# Designing a nanobody against a Nocardia DUF3558 protein

The target is a DUF3558 domain-containing protein from Nocardia: MRTAVGAVVVAAVVSGCGGGESGSAQPTTTTRDLEKIIVFNVCSELGDDALLEAGLDPATKRVLTDPPTGVSTWRVCNWKSLDNRYGVGSQRVDVFSTSHTLAETRVKESVTDLRDTTVGNRPGLIFREKNDPEACYVAFEAEQGMFEVAATWLSDEDNRTGDQCDLAAQYAAALEPNLPK

The starting nanobody, numbered sequentially: QVQLQESGGGLVQAGGSLRLSCAASGGTLSDYIMAWFRQAPGKAREFAAGISSSGDDTDYEDSVKGRFTISRDNAKNTMYLQMNSLKPEDTAVYYCAALFKRILWDFSDLSTYGYWGKGTQVTVSS

Backbone model:
């Protein structure tokens, strides 16, 4: 019988003894409905001018994840760097658009060397993955979840100068003004 | 864009075997984690088996462990599911799915897979 609800409700209402605790617990159990989040499509909505300003060649687009229909929690494209931009050899730059979050990234088992950063005015993370030693990721907050940027040297590139995490951060900063808040 | 096409489904008696194939075009499977999901009539799509982009790591749903073997041949741009000791409960539409390897969290998380085949029917008769 739900007199427990009535008595519990009356006890909870009357007592107020756990009011703050129960209130805080409820918000932490709310799960985002990923099927309702529209991720910004970096493969089609990141325009040529934005790419050129970031030092990327729009003609070199490679689509890694951009399904034509259905809900996707990730959209991922990459481009080659223009003219050995930043003086460090030619790069392929992956741009990840996702409904996943910085908080989820912090607890991902494969993430290593994680540290906080800022991209523009957005909270962000720099990290590596255990199974991908050639890439460094820079992620930053968005209302949809987050964006990530990674830069890797082309497979035939002999001039591999510079810190890969710094390079990813430079591309992230250059792209950030053209990515939704 | 990766496009996926399953083949090898059909009707088989209980205890029998089938081998499913998933051929990819429009992309290189070596960049992708691959999985098989299945959907029995009136039920939700569920994870059956997954395999890393290199083929070195695999995962299976408990009800198929020891009976199903997932594999891949990246040179042929194809993934396989060998299904042995089939049971009537294995009757379902089987879907192959692909996920860019740099975004894996969990093989069984259906929401992360961006590319799906149209499915192939497997029917296991008593």
């Amino acid at each position: 019988m739900r007199t427990a609800v009535g008595a519990v409700v009356v006890a909870a209402v009357v007592s107020g003894c756990g009011g703050g605790e129960s209130g805080s617990a409820q918000p932490t159990t709310t799960t985002r409905d990923l099927e309702k989040i529209i991720v910004f499509n970096v493969c089609s909505e990141l325009g040529d001018d934005a790419l050129l300003e970031a030092g990327l060649d729009p003609a070199t687009k490679r689509v890694l994840t951009d399904p034509p229909t259905g809900v996707s929690t990730w959209r991922v494209c990459n481009w080659k760097s223009l003219d050995n931009r930043y003086g460090v050899g030619s790069q392929r730059v992956d741009v990840f658009s996702t409904s996943h979050t910085l908080a989820e990234t912090r607890v991902k088992e494969s993430v290593t060397d994680l540290r906080d950063t800022t991209v523009g005015n957005r909270p962000g993370l720099i990290f590596r993955e255990k199974n991908d030693p050639e890439a460094c990721y820079v992620a930053f907050e968005a209302e949809q979840g987050m964006f990530e940027v990674a830069a890797t040297w082309l497979s035939d590139e002999d001039n591999r100068t510079g810190d890969q995490c710094d390079l990813a951060a430079q591309y992230a900063a250059a792209l950030e003004p053209n990515l939704p808040k | 864009q990766v496009q996926l096409q399953e083949s090898g489904g059909g009707l088989v008696q209980a205890g029998g075997s089938l081998r499913l194939s998933c051929a990819a075009s429009g992309g290189t499977l070596s960049d992708y984690i691959m999985a098989w999901f299945r959907q029995a009539p009136g039920k939700a799509r569920e994870f059956a088996a997954g395999i890393s982009s290199s083929g070195d790591d695999t995962d299976y749903e408990d009800s198929v462990k020891g009976r199903f073997t997932i594999s891949r041949d990246n040179a042929k741009n194809t993934m396989y599911l060998q299904m042995n000791s089939l049971k009537p409960e294995d009757t379902a539409v089987y879907y192959c799915a692909a996920l860019f390897k740099r975004i894996l969290w969990d093989f069984s998380d259906l929401s992360t897979y961006g590319y799906w085949g149209k499915g192939t029917q497997v029917t296991v008769s008593s």

Every structure and outcome here comes from computation rather than measurement.

1. The binder's Y32, in CDR1, hydrogen-bonds to the backbone of target L64. How does Y32L affect predicted binding? Negatively, and the starting design remains the running best. The candidate cannot be placed reliably on the target. Leucine has no hydroxyl to reach that backbone, which may explain the loss.

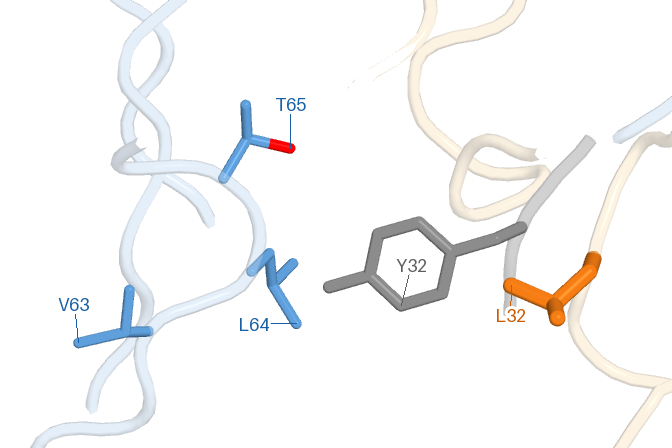
Y32L near target V63, L64 and T65, with the old side chain gray, the new one orange and target residues blue. Each close-up shows one of several predicted models, with close polar atoms joined by dashes; only those that persist from model to model count as bonds in the text.

2. Y32E+I103L changes the same tyrosine along with CDR3's I103, which rests against target W74 and F96. Should we worry about binding? Yes, it is predicted to worsen, and no dependable binding position emerges. Losing the tyrosine again is a plausible cause, but the two changes cannot be separated.

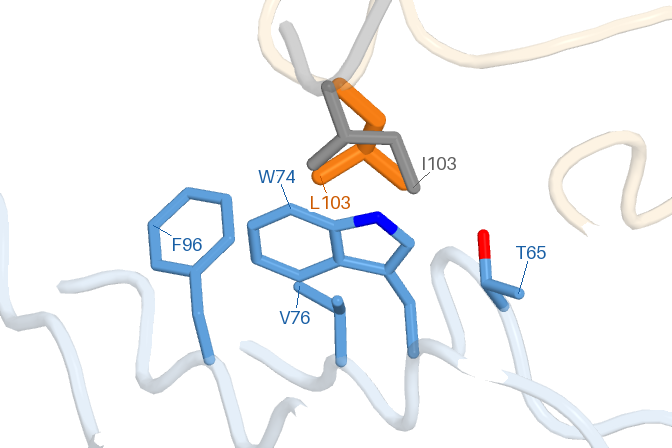
I103L beside target T65, W74, V76 and F96.

3. In CDR3, the backbone of S111 hydrogen-bonds to target T73. True or false: S111R is expected to bind less tightly than the running best? True. Its placement is uncertain. Arginine can make the same backbone bond in principle, so its bulk or charge may be the problem.

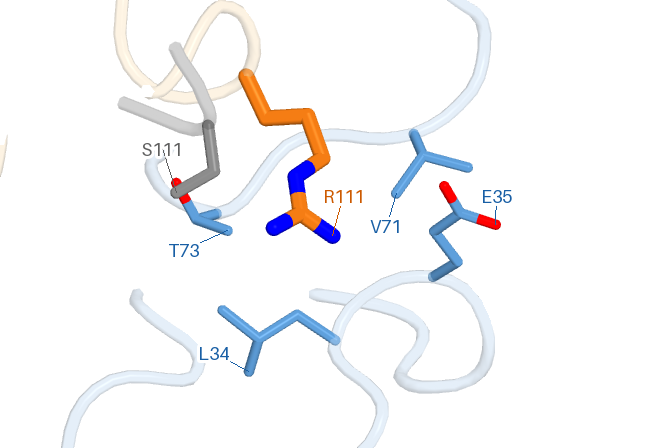
S111R near target L34, E35, V71 and T73.

4. CDR1's D31 only grazes target R62. Does D31E help, hurt or do nothing in the prediction? It helps greatly and becomes the running best. E31 holds no consistent contact, while binder F100 gains one with target D94 and binder L104 loses its backbone bond to target K108. Glutamate reaches farther with the same charge, but these contacts don't explain so large a gain.

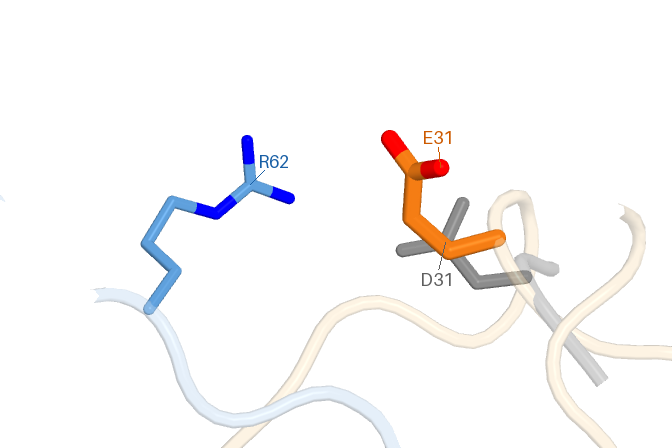
D31E near target R62.

5. Binder Y32 now lies against target L64 as well as bonding to it, and CDR3's L104 touches target E129 and Y137. Does Y32F+L104Q make the modelled binder stickier? No, less sticky. F32 keeps the L64 contact without the hydrogen bond. Q104 keeps E129, leaves Y137 and bonds through its backbone to target K108. The missing hydroxyl fits the earlier results, though either change could be responsible.

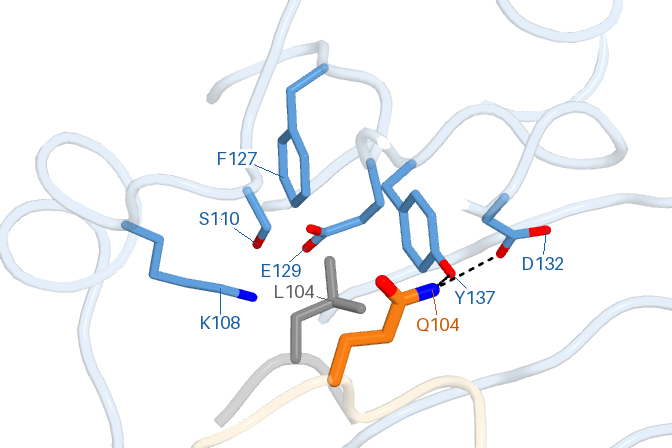
L104Q among target K108, S110, F127, E129, D132 and Y137.

6. L104M+Y115D changes that leucine and CDR3's Y115, which lies against target L64 and T65 and hydrogen-bonds to the backbone of D66. What is the likely impact on binding? Strongly negative, with no trustworthy arrangement of the complex. Aspartate lacks tyrosine's ring and puts a negative charge near target D66, although the methionine may also contribute.

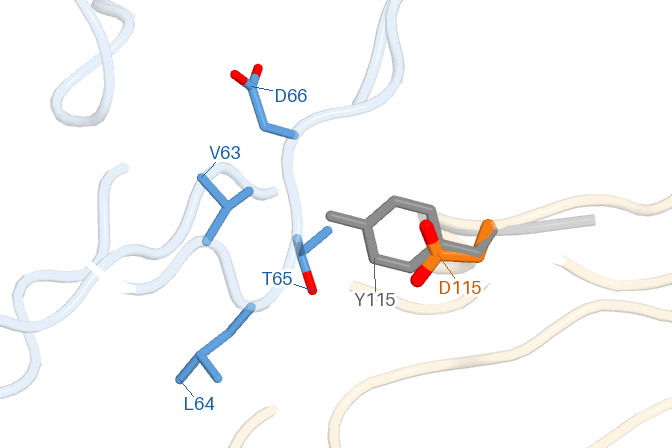
Y115D beside target V63, L64, T65 and D66.

7. Binder E31 has no lasting contact, and CDR3's G114 just brushes target T65 and P67. Is E31K+G114A cause for concern? Yes, predicted binding falls sharply. K31 finds no stable partner, and A114 touches T65. Binder L104 regains its bond to target K108, but binder F100 loses target V76 and D94. A positive charge near target R62 could be at fault, as could crowding by the added methyl group.

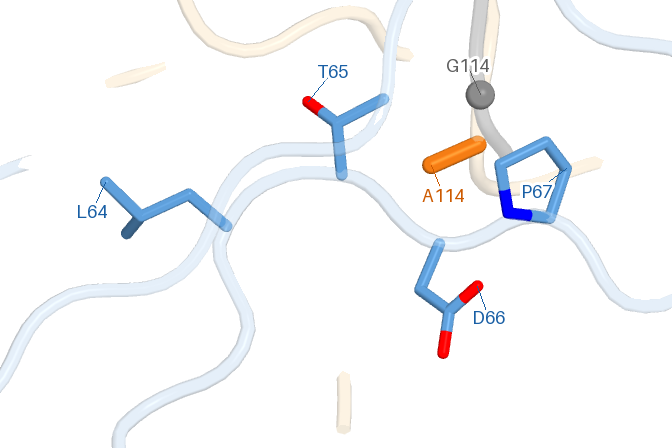
G114A beside target L64, T65, D66 and P67.

8. CDR3's W105 touches target W74, H100, E104, K108 and M146, and hydrogen-bonds to H100. True or false: W105T is predicted to weaken binding? False; binding comes out roughly equal, and the running best stands. T105 makes no persistent contact at all. A side chain with many neighbours can apparently still be dispensable.

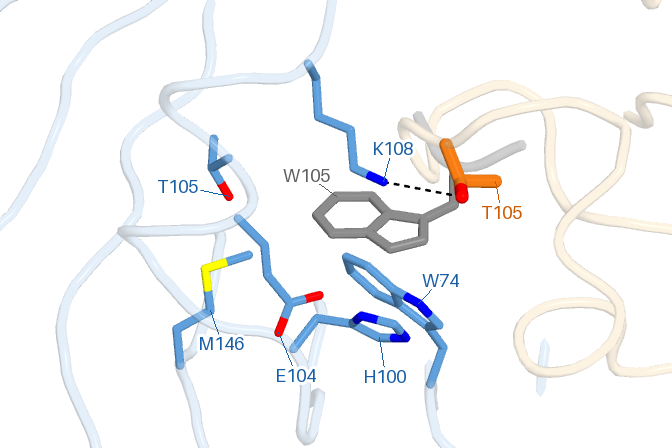
W105T near target W74, H100, E104, T105, K108 and M146.

9. Y32H+Y115R replaces the binder tyrosines that bond to the target backbone at L64 and D66. Is the predicted effect helpful, harmful or neutral? Very harmful, and the binding position becomes unclear. Both replacements can donate hydrogen bonds, but perhaps they miss tyrosine's particular reach and shape. Their separate effects are unknown.

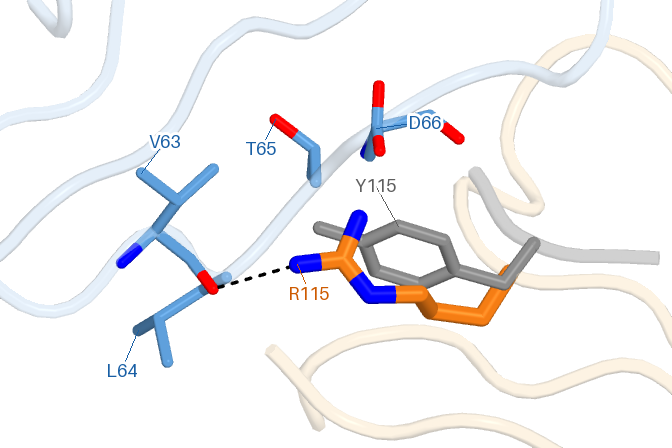
Y115R beside target V63, L64, T65 and D66.

10. CDR3's F100 sits on target strand residues L64, V76, D94 and F96, while S111 bonds to target T73. Should F100N+S111I be stickier? No, it is predicted to be far less sticky. I111 keeps its backbone bond and adds contact with target L34, E35 and T73, but N100 retains only L64. Among other rearrangements, binder Y32 loses its hydrogen bond. A small polar residue probably covers this largely hydrophobic patch poorly, though the isoleucine may share the blame.

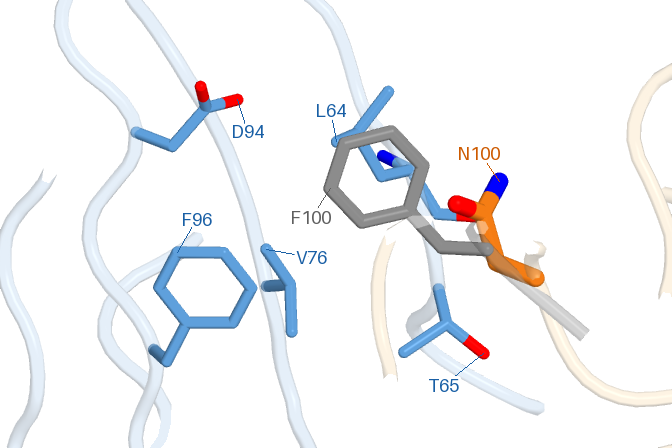
F100N near target L64, T65, V76, D94 and F96.

11. W105Q returns to the binder tryptophan lying against target W74, H100, E104, K108 and M146. How would you describe its modelled impact? Strongly negative. The binder shifts, and Q105 touches only K108. Binder F100 loses target D94 and binder I103 loses target V76, while L104 regains its backbone bond. Since threonine is tolerated, losing the ring cannot be the whole explanation; glutamine may favor a poorer seating of the loop.

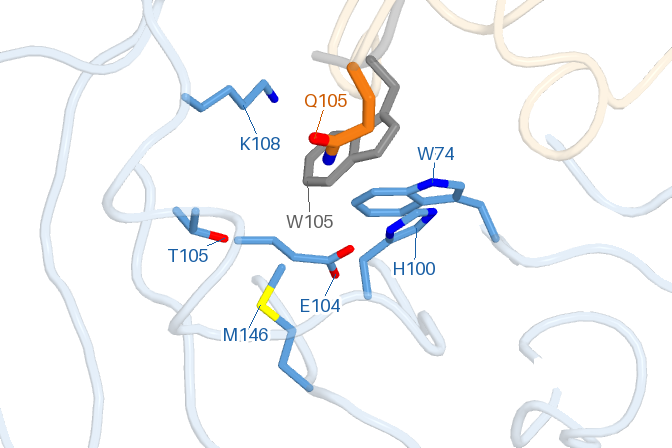
W105Q near target W74, H100, E104, T105, K108 and M146.

12. Binder G114 makes only glancing contact with target T65 and P67. Should we be nervous about G114E? Yes, binding is expected to be much worse, and the candidate has no convincing placement. Glutamate may crowd this spot, repel target D66 or disturb a backbone shape that needs glycine.

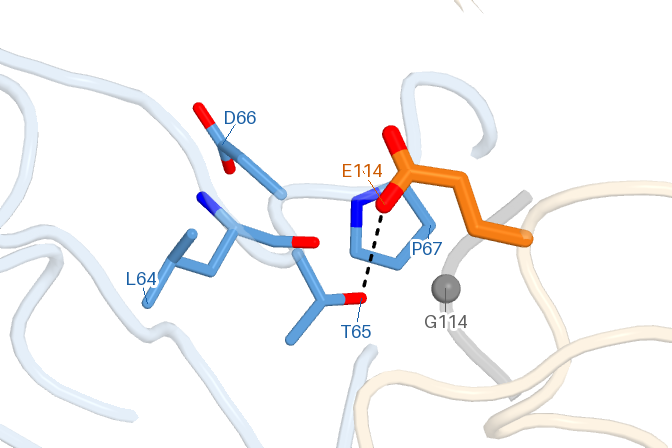
G114E beside target L64, T65, D66 and P67.

13. F100Y adds a hydroxyl to the binder ring covering target L64, V76, D94 and F96. True or false: predicted binding gets weaker? False; it gets tighter, and this candidate is the new running best. Y100 keeps all those contacts and hydrogen-bonds to D94. The ring likely preserves the hydrophobic fit while the hydroxyl satisfies the acid at the patch's edge.

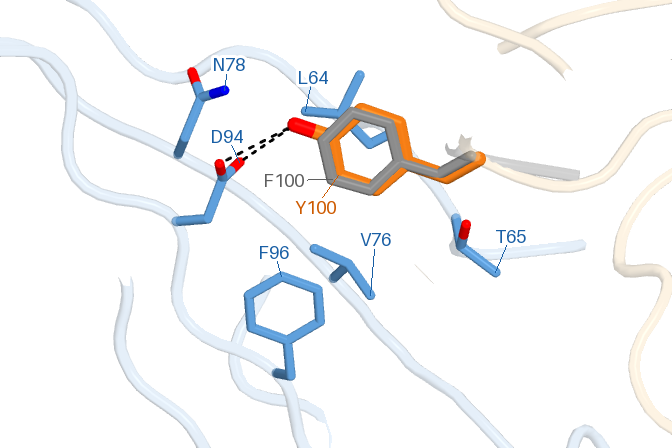
F100Y among target L64, T65, V76, N78, D94 and F96.

14. Binder I103 nestles against target W74, V76 and F96. How does I103A rate in the prediction: help, harm or neither? Severe harm. A103 reaches only W74, and the binder moves. Its R102 loses a salt bridge to target D132 and ends up near the like-charged target K108. Trimming isoleucine probably removes support that holds CDR3 in this position.

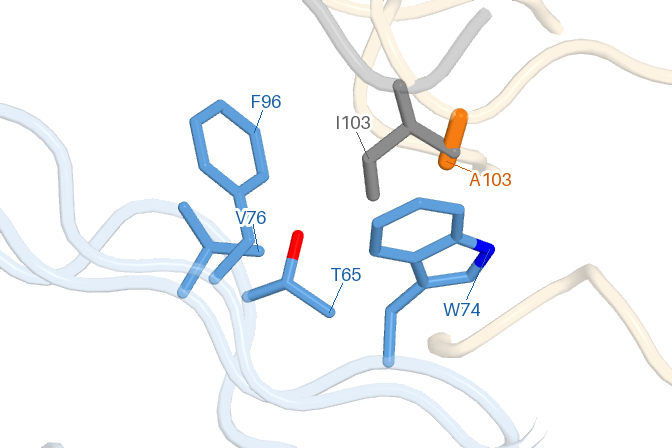
I103A beside target T65, W74, V76 and F96.

15. I103N puts asparagine in place of that isoleucine, against target W74, V76 and F96. Is the binder predicted to be stickier? No, much less sticky. N103 also keeps only W74. The binder shifts, and its L104 leaves target E129 and Y137. Asparagine is close to isoleucine in size, but its polar amide seems a poor match for these hydrophobic neighbours.

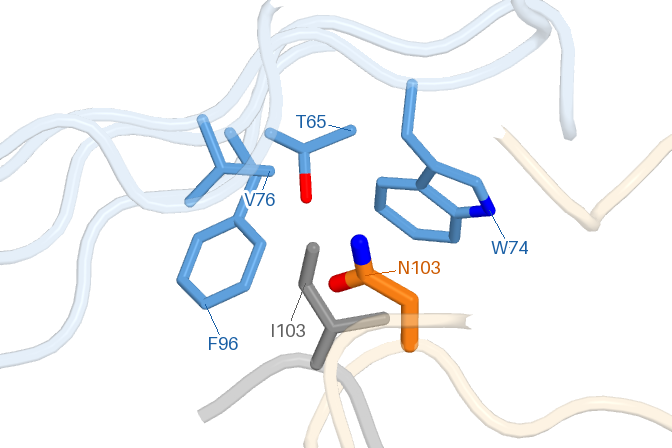
I103N beside target T65, W74, V76 and F96.

16. I103A+T112E changes the same isoleucine plus CDR3's T112, which only skims target T73, W74 and H100. What does it do to predicted binding? It improves it, giving a new running best. A103 again touches only W74, but E112 hydrogen-bonds to W74 and H100 and rests against H100. The binder shifts: its R102 bonds to target T152, and its L104 trades target E129 and Y137 for the backbone bond to K108. Because I103A alone does badly, T112E earns the credit in this pairing, probably by supplying another anchor. T112E with isoleucine retained is untested.

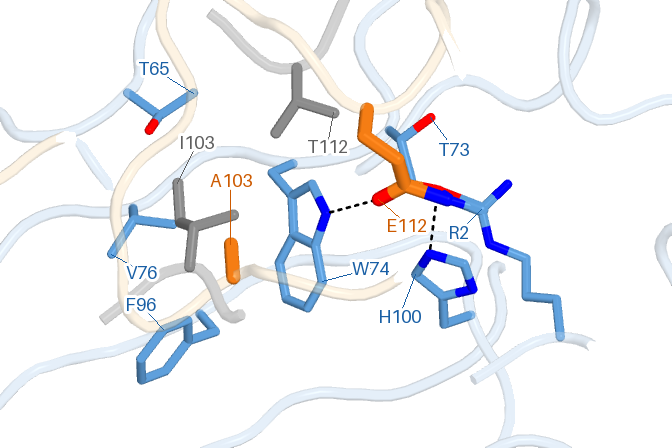
I103A+T112E among target R2, T65, T73, W74, V76, F96 and H100.

The best design overall carries D31E+F100Y+I103A+T112E and is predicted to bind far better than the start: QVQLQESGGGLVQAGGSLRLSCAASGGTLSEYIMAWFRQAPGKAREFAAGISSSGDDTDYEDSVKGRFTISRDNAKNTMYLQMNSLKPEDTAVYYCAALYKRALWDFSDLSEYGYWGKGTQVTVSS

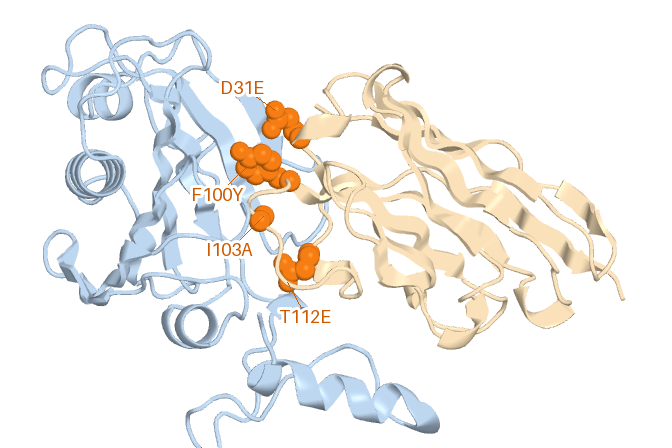
The final complex, with the target pale blue, the binder pale orange and the changed side chains as orange spheres.

So what does this target want? In CDR3, the predictions favor tyrosine at binder position 100, covering target L64, V76 and F96 while bonding to D94. They also favor glutamate at 112, bonding to target W74 and H100, at least alongside A103. Without that glutamate, position 103 does best as isoleucine. Binder R102 forms salt bridges with target D94 and D132, though no candidate tests replacing it.

Along the target's stretch from R62 to D66, the predictions favor keeping binder Y32 and Y115, which bond to the backbone. Every candidate replacing either fares worse, although Y115 only changes in pairs. Position 31 prefers glutamate to aspartate, and in the final model it forms a salt bridge with target R62.

The predictions argue against arginine at binder position 111, glutamate at 114, and asparagine or uncompensated alanine at 103. Position 105 accepts tryptophan or threonine but does poorly with glutamine.